Side-chain swaps in a minibinder against a Campylobacter nitroreductase family protein

The target is a nitroreductase family protein from Campylobacter: MDIKNAIKFRHACKIFDENKKIKAEDFDSIIESARLSPSSLGMEHWDLLLVENKEIREKLKIECWNQAQITTASHLLVVYAKISDLKPGSEYIKDMISRRVDKNREQHEQYITKIEGFIKSNVGLSDDKIFAWSKAQCFLACENMMLMAATLGIDSCPIEGWFSEENLHKILNNNSKDRRIAMLLTFGYRLNQQKPKIRRSKDEILSIV

The starting binder is: MSKISKKNANKYKDIIVKLWESPDKNEERNNLIKYLIDLLKKEYGLDPVVIFDDDGSGPSVELVEIKK

Co-folded model of the target and the binder:
């Protein structure tokens, strides 16, 4: 479907048809949309974890308020926001800049300096400030994935409802100093009809100066 | 399941909904909700599956039989 219709099709799907699985080529398209998403300074602030293990999904469901979509979905993604990799001096920043093969070493060093300066001045150096910055970038990739899924007739639901983030990291064997959960994202096919969207009017959200 | 067991399971489900709607979102509340979910699974073989509505109403909790 075209993008205008995909925007209308996409909704927070609260229960999926467990008998319908997303085919591999469609899921590849969803992941490609994340890979091509914009990010601040091109730092690609995300790591994606596809959860296929049923026991891990069940533990995540309990921690995520026992929500139905966690286990009824065809695919469950954990979207991590990077932290330690985005600190000035990290090997990750150097590696990401080295991918600019049309630039020389002096230009790479200038870009690293600019990126590190931006982080120090505009983001901050605490783990919480870097996490907040990284999570904002991850939401761009999450929206691209949900919208790409909708163009393929695939439903999705973003989830941030959990009892304890710390318990999620334990279940996932994740080091929260390196990265934290930005969102859980589910994909599948709706079991029920979509409810009408309720939204503020254009004049309520748009001001002109 | 007996009529009495179904009545008791529904009472635990109703407690989960009340705890969910509590204005106090503290660790004790969270642990009690998790305890009641586990109780329904272990003692009654029922999974209290939660579905949120977009309109801001409280969650819908459905008791789903656990497959063997």
């Amino acid at each position: 479907m075209d993008i205008k219709n995909a925007i209308k099709f996409r909704h927070a799907c609260k229960i999926f048809d467990e008998n319908k699985k997303i085919k591999a080529e469609d899921f590849d398209s969803i992941i490609e949309s994340a890979r091509l998403s914009p990010s601040s300074l091109g730092m690609e602030h995300w790591d994606l974890l596809l959860v296929e293990n049923k026991e891990i999904r069940e533990k995540l469901k309990i921690e995520c308020w026992n929500q139905a979509q966690i286990t009824t979905a065809s695919h469950l993604l954990v979207v991590y926001a990077k932290i330690s990799d985005l600190k000035p001096g990290s090997e990750y920043i150097k590696d990401m800049i080295s991918r600019r093969v049309d630039k020389n070493r002096e230009q790479h060093e200038q870009y690293i300096t600019k990126i590190e300066g931006f982080i120090k001045s505009n983001v901050g150096l605490s783990d919480d400030k870097i996490f907040a910055w990284s999570k904002a970038q991850c939401f761009l990739a999450c929206e691209n994935m949900m919208l790409m899924a909708a163009t393929l007739g695939i439903d999705s639901c973003p989830i941030e409802g959990w009892f304890s983030e710390e318990n999620l990291h334990k279940i996932l064997n994740n080091n929260s100093k390196d990265r934290r959960i930005a969102m859980l994202l589910t994909f599948g096919y709706r079991l029920n009809q979509q409810k009408p969207k309720i939204r503020r009017s254009k004049d309520e959200i748009l001001s002109i100066v | 399941m007996s009529k009495i067991s179904k009545k008791n399971a529904n009472k635990y489900k109703d407690i989960i909904v009340k705890l969910w709607e509590s204005p106090d979102k503290n660790e004790e509340r969270n642990n009690l909700i998790k305890y009641l979910i586990d109780l329904l699974k272990k003692e009654y073989g029922l999974d209290p599956v939660v579905i949120f509505d977009d309109d801001g109403s409280g969650p819908s909790v459905e008791l789903v039989e656990i497959k063997k």

All structures and binding effects here are computed predictions, and experiments might show otherwise.

The first step changes binder aspartate 47 to leucine and phenylalanine 52 to threonine. Asp47 forms a salt bridge with target Lys61 and a hydrogen bond to Asn66, close to the like-charged Glu58, while Phe52 rests against target Trp65 and Gln67. Introduced into the binder, the swaps give a predicted affinity that is severely compromised, so the starting design remains the reference, the best design so far. No reliable bound structure emerges, and either swap could be responsible.

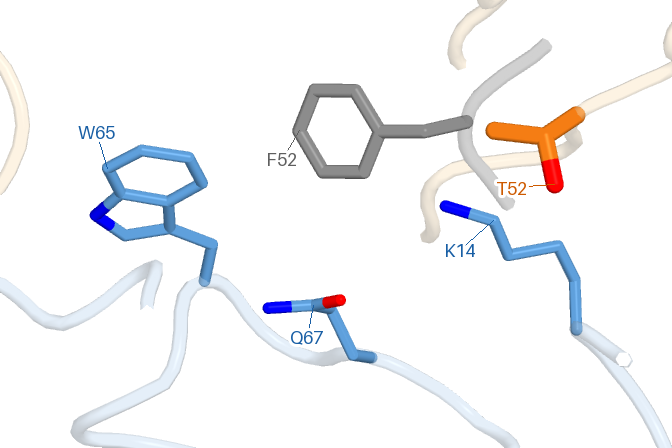
Phenylalanine 52 to threonine beside target Lys14, Trp65 and Gln67, with the old side chain gray, the new one orange and target residues blue. In every panel, a dashed line is a polar contact in that particular model; a bond that most other predictions lack is treated as absent in the text.

The next step changes binder lysine 34 to methionine and isoleucine 51 to histidine. Lys34 pairs with target Glu63 and lies against Phe163, while Ile51 grazes target Lys14, Ile15 and Ala68. What this variant does to predicted binding, relative to the reference, is reduce it. Its placement is uncertain. Methionine cannot form a salt bridge, which may contribute.

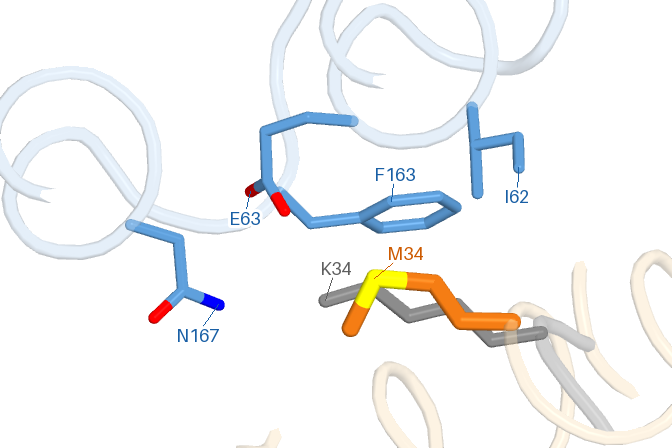
Lysine 34 to methionine, with target Ile62, Glu63, Phe163 and Asn167.

Binder lysine 34 to histidine comes with phenylalanine 52 to leucine, altering the partners of target Glu63 and Phe163, and of Trp65 and Gln67, respectively. The swaps leave the binder's modelled hold looser than that of the reference. There is no dependable structure, but lost charge at 34 and a lost ring at 52 are both plausible costs.

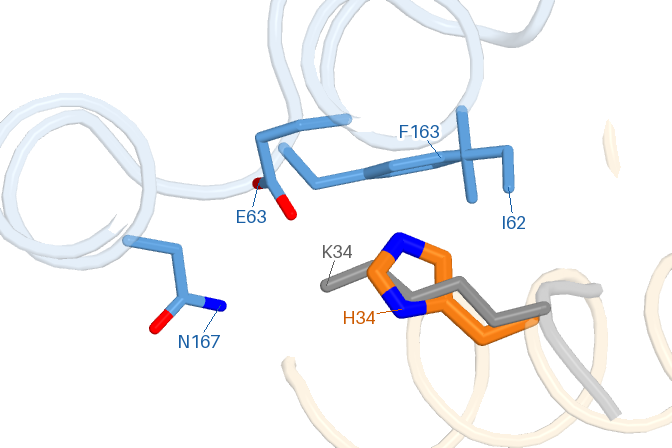
Lysine 34 to histidine, with target Ile62, Glu63, Phe163 and Asn167.

Binder valine 50 to serine alters a strand residue that packs against target Asn66 and makes backbone-to-backbone hydrogen bonds with Asn66 and Ala68. The swap gives a predicted affinity that is greatly improved, and the variant becomes the reference. Ser50 keeps those bonds, and its hydroxyl adds bonds to the backbone of target Trp65 and Asn66. A small polar side chain probably satisfies backbone groups that valine can only cover.

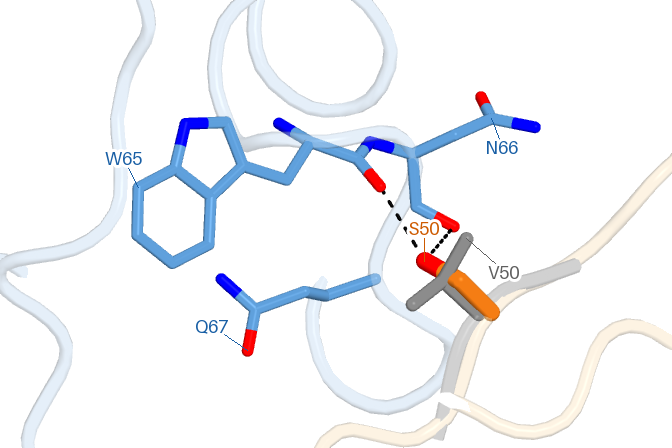
Valine 50 to serine, with target Trp65, Asn66 and Gln67.

In the binder's second helix, isoleucine 37 to phenylalanine enlarges a residue touching target Asn66. Its computed effect on binding is to reduce it. The ring reaches target Trp65 and Phe163 as well as Asn66, but binder Ser50 loses its side-chain bond to the Asn66 backbone. The extra bulk appears to disturb the neighboring polar fit.

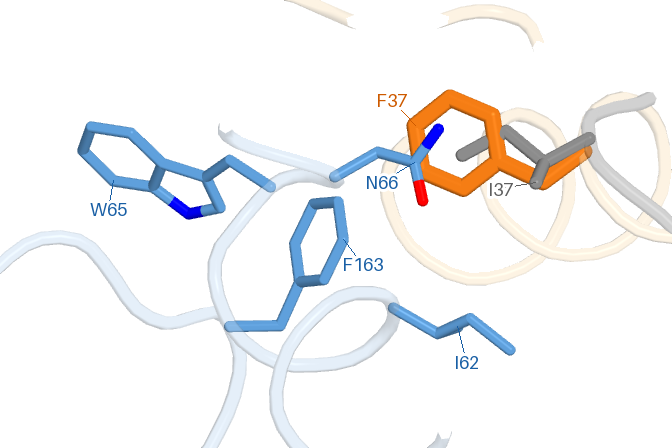
Isoleucine 37 to phenylalanine, with target Ile62, Trp65, Asn66 and Phe163.

Binder phenylalanine 52 to methionine is tried alone. In the reference, this loop residue lies against target Trp65 and Gln67 and bonds through its backbone to Lys14. The swap leaves the predicted hold looser. Methionine keeps the same partners, so the contacts do not explain the loss, though a flat, rigid ring may fit better than a flexible chain.

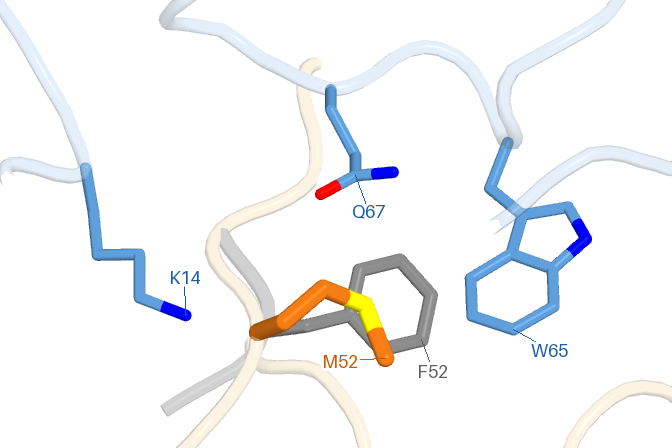
Phenylalanine 52 to methionine, with target Lys14, Trp65 and Gln67.

Binder isoleucine 51 to aspartate replaces a strand residue that now packs against target Lys14. Introduced into the reference, it gives a computed affinity that is compromised. Aspartate only brushes the lysine, forming no salt bridge, and binder Ser50 loses its side-chain bond to target Asn66 and its backbone bond to Ala68. The branched isoleucine, which favors strands, probably helps keep this segment aligned.

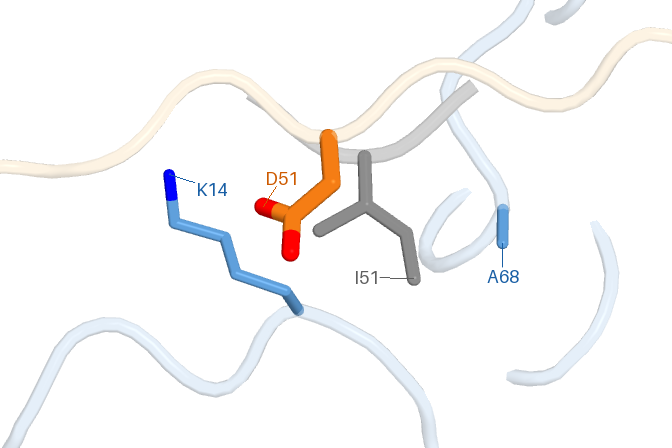
Isoleucine 51 to aspartate, with target Lys14 and Ala68.

The next step combines binder serine 50 to lysine with phenylalanine 52 to histidine. Ser50 bonds to the target backbone at Trp65, Asn66 and Ala68, and Phe52 meets target Lys14, Trp65 and Gln67. What the variant does to predicted binding is reduce it sharply. It cannot be placed with confidence. Lysine may be too long for the serine's space, though the histidine could also be at fault.

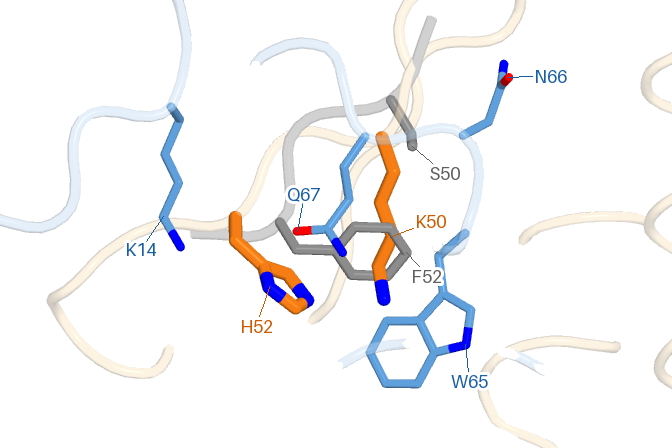
Serine 50 to lysine and phenylalanine 52 to histidine, with target Lys14, Trp65, Asn66 and Gln67.

Binder serine 50 to asparagine puts an amide in place of the hydroxyl that bonds to target Trp65 and Asn66. This leaves the modelled hold looser than in the reference. Asn50 retains the backbone pairing and the bond to Trp65, but not the side-chain bond to Asn66. Target Lys14 also loses its hydrogen bond with binder Phe52 and its salt bridge with binder Asp54. Small size seems to matter here alongside polarity.

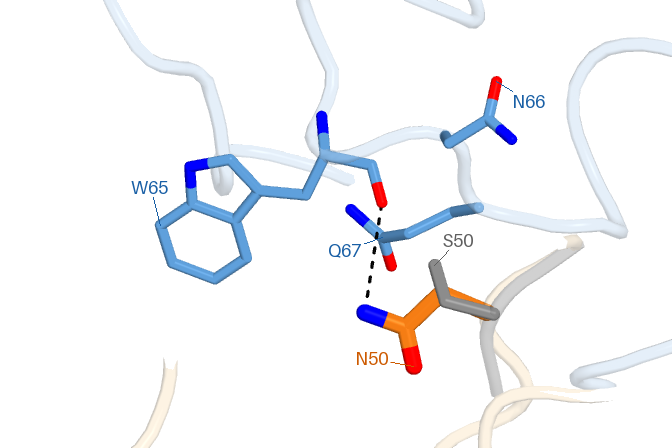
Serine 50 to asparagine, with target Trp65, Asn66 and Gln67.

Binder glutamate 21 to lysine is paired with valine 49 to serine. Glu21, in the first helix, has no lasting contact with the target, while Val49, on the strand, touches target Ala68. Together the swaps give an expected affinity that is improved, and both enter the reference. Ser49 hydrogen bonds to target Lys61, whereas Lys21 finds no steady partner. The new bond is a plausible cause, but the change in charge at 21 may also help.

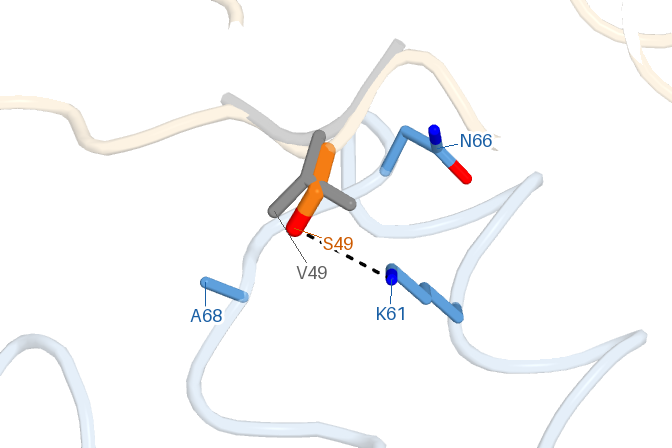
Valine 49 to serine, with target Lys61, Asn66 and Ala68.

Binder isoleucine 37 to valine and phenylalanine 52 to leucine trim the side chains lying against target Asn66 and against Trp65 and Gln67, respectively. Their predicted effect on binding is a large reduction. No trustworthy complex results. Shrinking both may leave this stretch of the target poorly covered, but their shares cannot be separated.

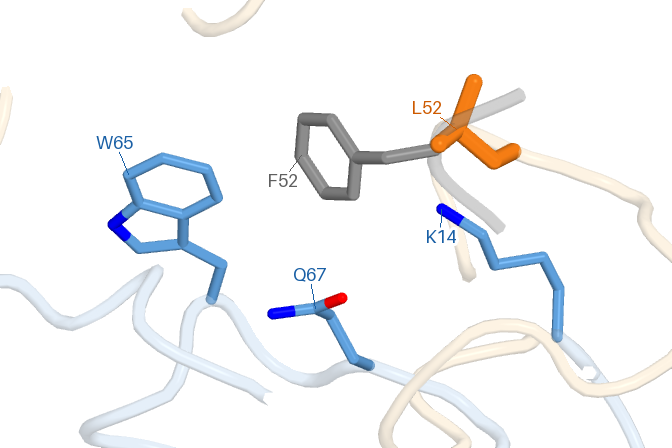
Phenylalanine 52 to leucine, overlaid on the earlier design's pose, with target Lys14, Trp65 and Gln67.

Binder isoleucine 33 to arginine accompanies aspartate 47 to leucine. Ile33 sits against target Phe163, and Asp47 engages target Lys61 and Asn66. The swaps leave the computed hold far looser, with no well-defined binding geometry. A charge on a hydrophobic contact and a hydrocarbon among polar partners could each be costly.

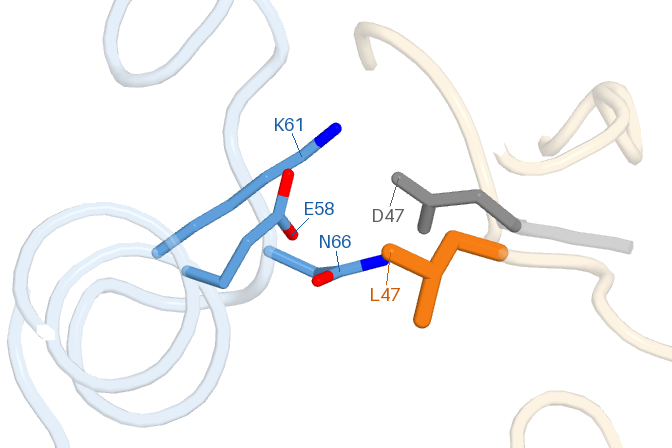
Aspartate 47 to leucine, overlaid on the earlier design's pose, with target Glu58, Lys61 and Asn66.

Next come binder lysine 34 to phenylalanine and serine 49 to tryptophan. Lys34 lies along target Ile62 and Phe163 and pairs with Glu63, while Ser49 bonds to target Lys61. Introduced together, the swaps give a predicted affinity that is badly compromised. The new contacts are uncertain, but the rings probably sacrifice those polar interactions and may crowd the interface.

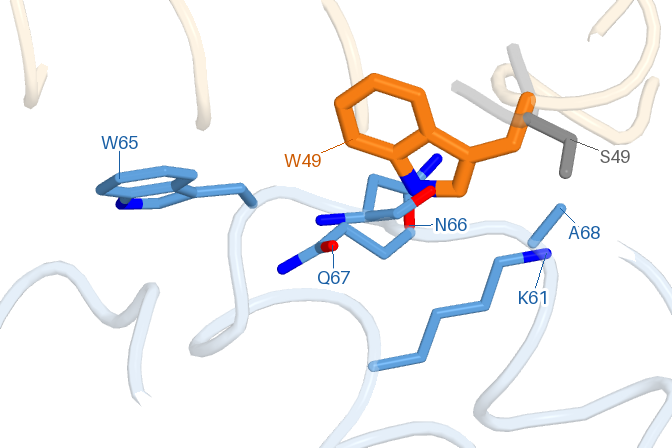
Serine 49 to tryptophan, overlaid on the earlier design's pose, with target Lys61, Trp65, Asn66, Gln67 and Ala68.

Binder tryptophan 20 to phenylalanine comes with asparagine 26 to serine. Trp20, in the first helix, contacts target Trp65 and Phe163, while the loop residue Asn26 has no stable target partner. What this variant does to modelled binding is improve it, and it becomes the reference. Phe20 meets the same aromatic pair and Ser26 remains unengaged, so the contacts leave the gain unexplained. The smaller ring may fit more easily, or serine may suit the loop.

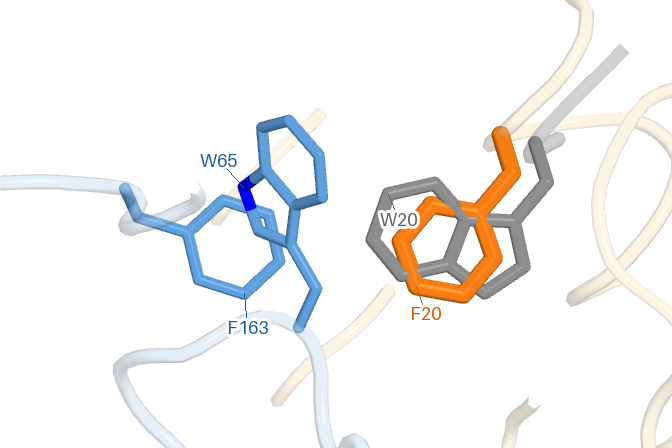
Tryptophan 20 to phenylalanine, with target Trp65 and Phe163.

Binder aspartate 53 to glutamine neutralizes a loop residue that forms a salt bridge with target Lys195. The swap leaves the predicted hold about as it was, and the reference keeps Asp53. Glutamine makes only glancing contact with the lysine, suggesting that this salt bridge contributes little.

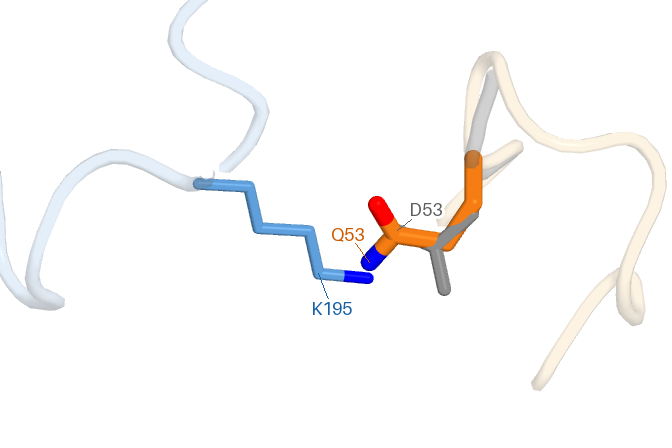
Aspartate 53 to glutamine, with target Lys195.

Binder phenylalanine 20 to methionine is combined with aspartate 54 to isoleucine. Phe20 rests on target Trp65 and Phe163, and Asp54 pairs with target Lys14. The swaps give a computed affinity that is compromised. Met20 only skims Trp65, and Ile54 makes no lasting contact. Lost aromatic packing, the lost salt bridge or both may account for this.

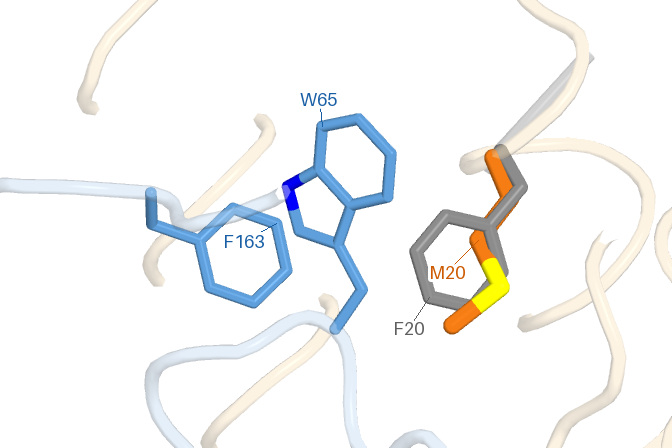
Phenylalanine 20 to methionine, with target Trp65 and Phe163.

The best design overall carries tryptophan 20 to phenylalanine, glutamate 21 to lysine, asparagine 26 to serine, valine 49 to serine and valine 50 to serine. Its interface is confidently modelled, and it is predicted to bind far better than the start. Its sequence is: MSKISKKNANKYKDIIVKLFKSPDKSEERNNLIKYLIDLLKKEYGLDPSSIFDDDGSGPSVELVEIKK

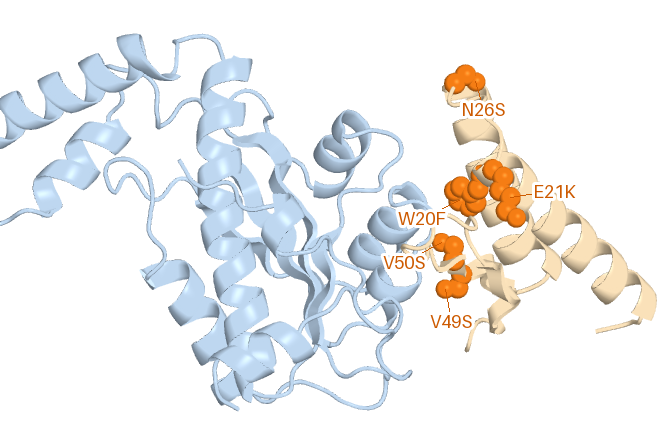
The final complex, with the target pale blue, the binder pale orange and side chains that differ from the start as orange spheres.

Against this target, the predictions favor a binder strand that pairs with the backbone of target Asn66 and Ala68. Serine at binder position 50 gives the only gain traced to a single swap, outperforming both valine and asparagine. Beside it, the favored design offers Asp47 and Ser49 to target Lys61, and Ile51 to target Lys14 and Ile15.

The predictions also favor phenylalanine at binder positions 20 and 52 around target Trp65, with isoleucine at 33 against target Phe163 and at 37 against target Asn66. Binder Lys34 and Asp54 complement target Glu63 and Lys14, although neither is tested alone, and binder Lys41, never varied, pairs with target Glu58. The charge at binder position 53 appears dispensable. The changes to avoid are added bulk at 37 or 50, aspartate at 51 and loss of the phenyl ring at 52, and, on the weaker evidence of paired swaps, removal of the charges at 34, 47 and 54.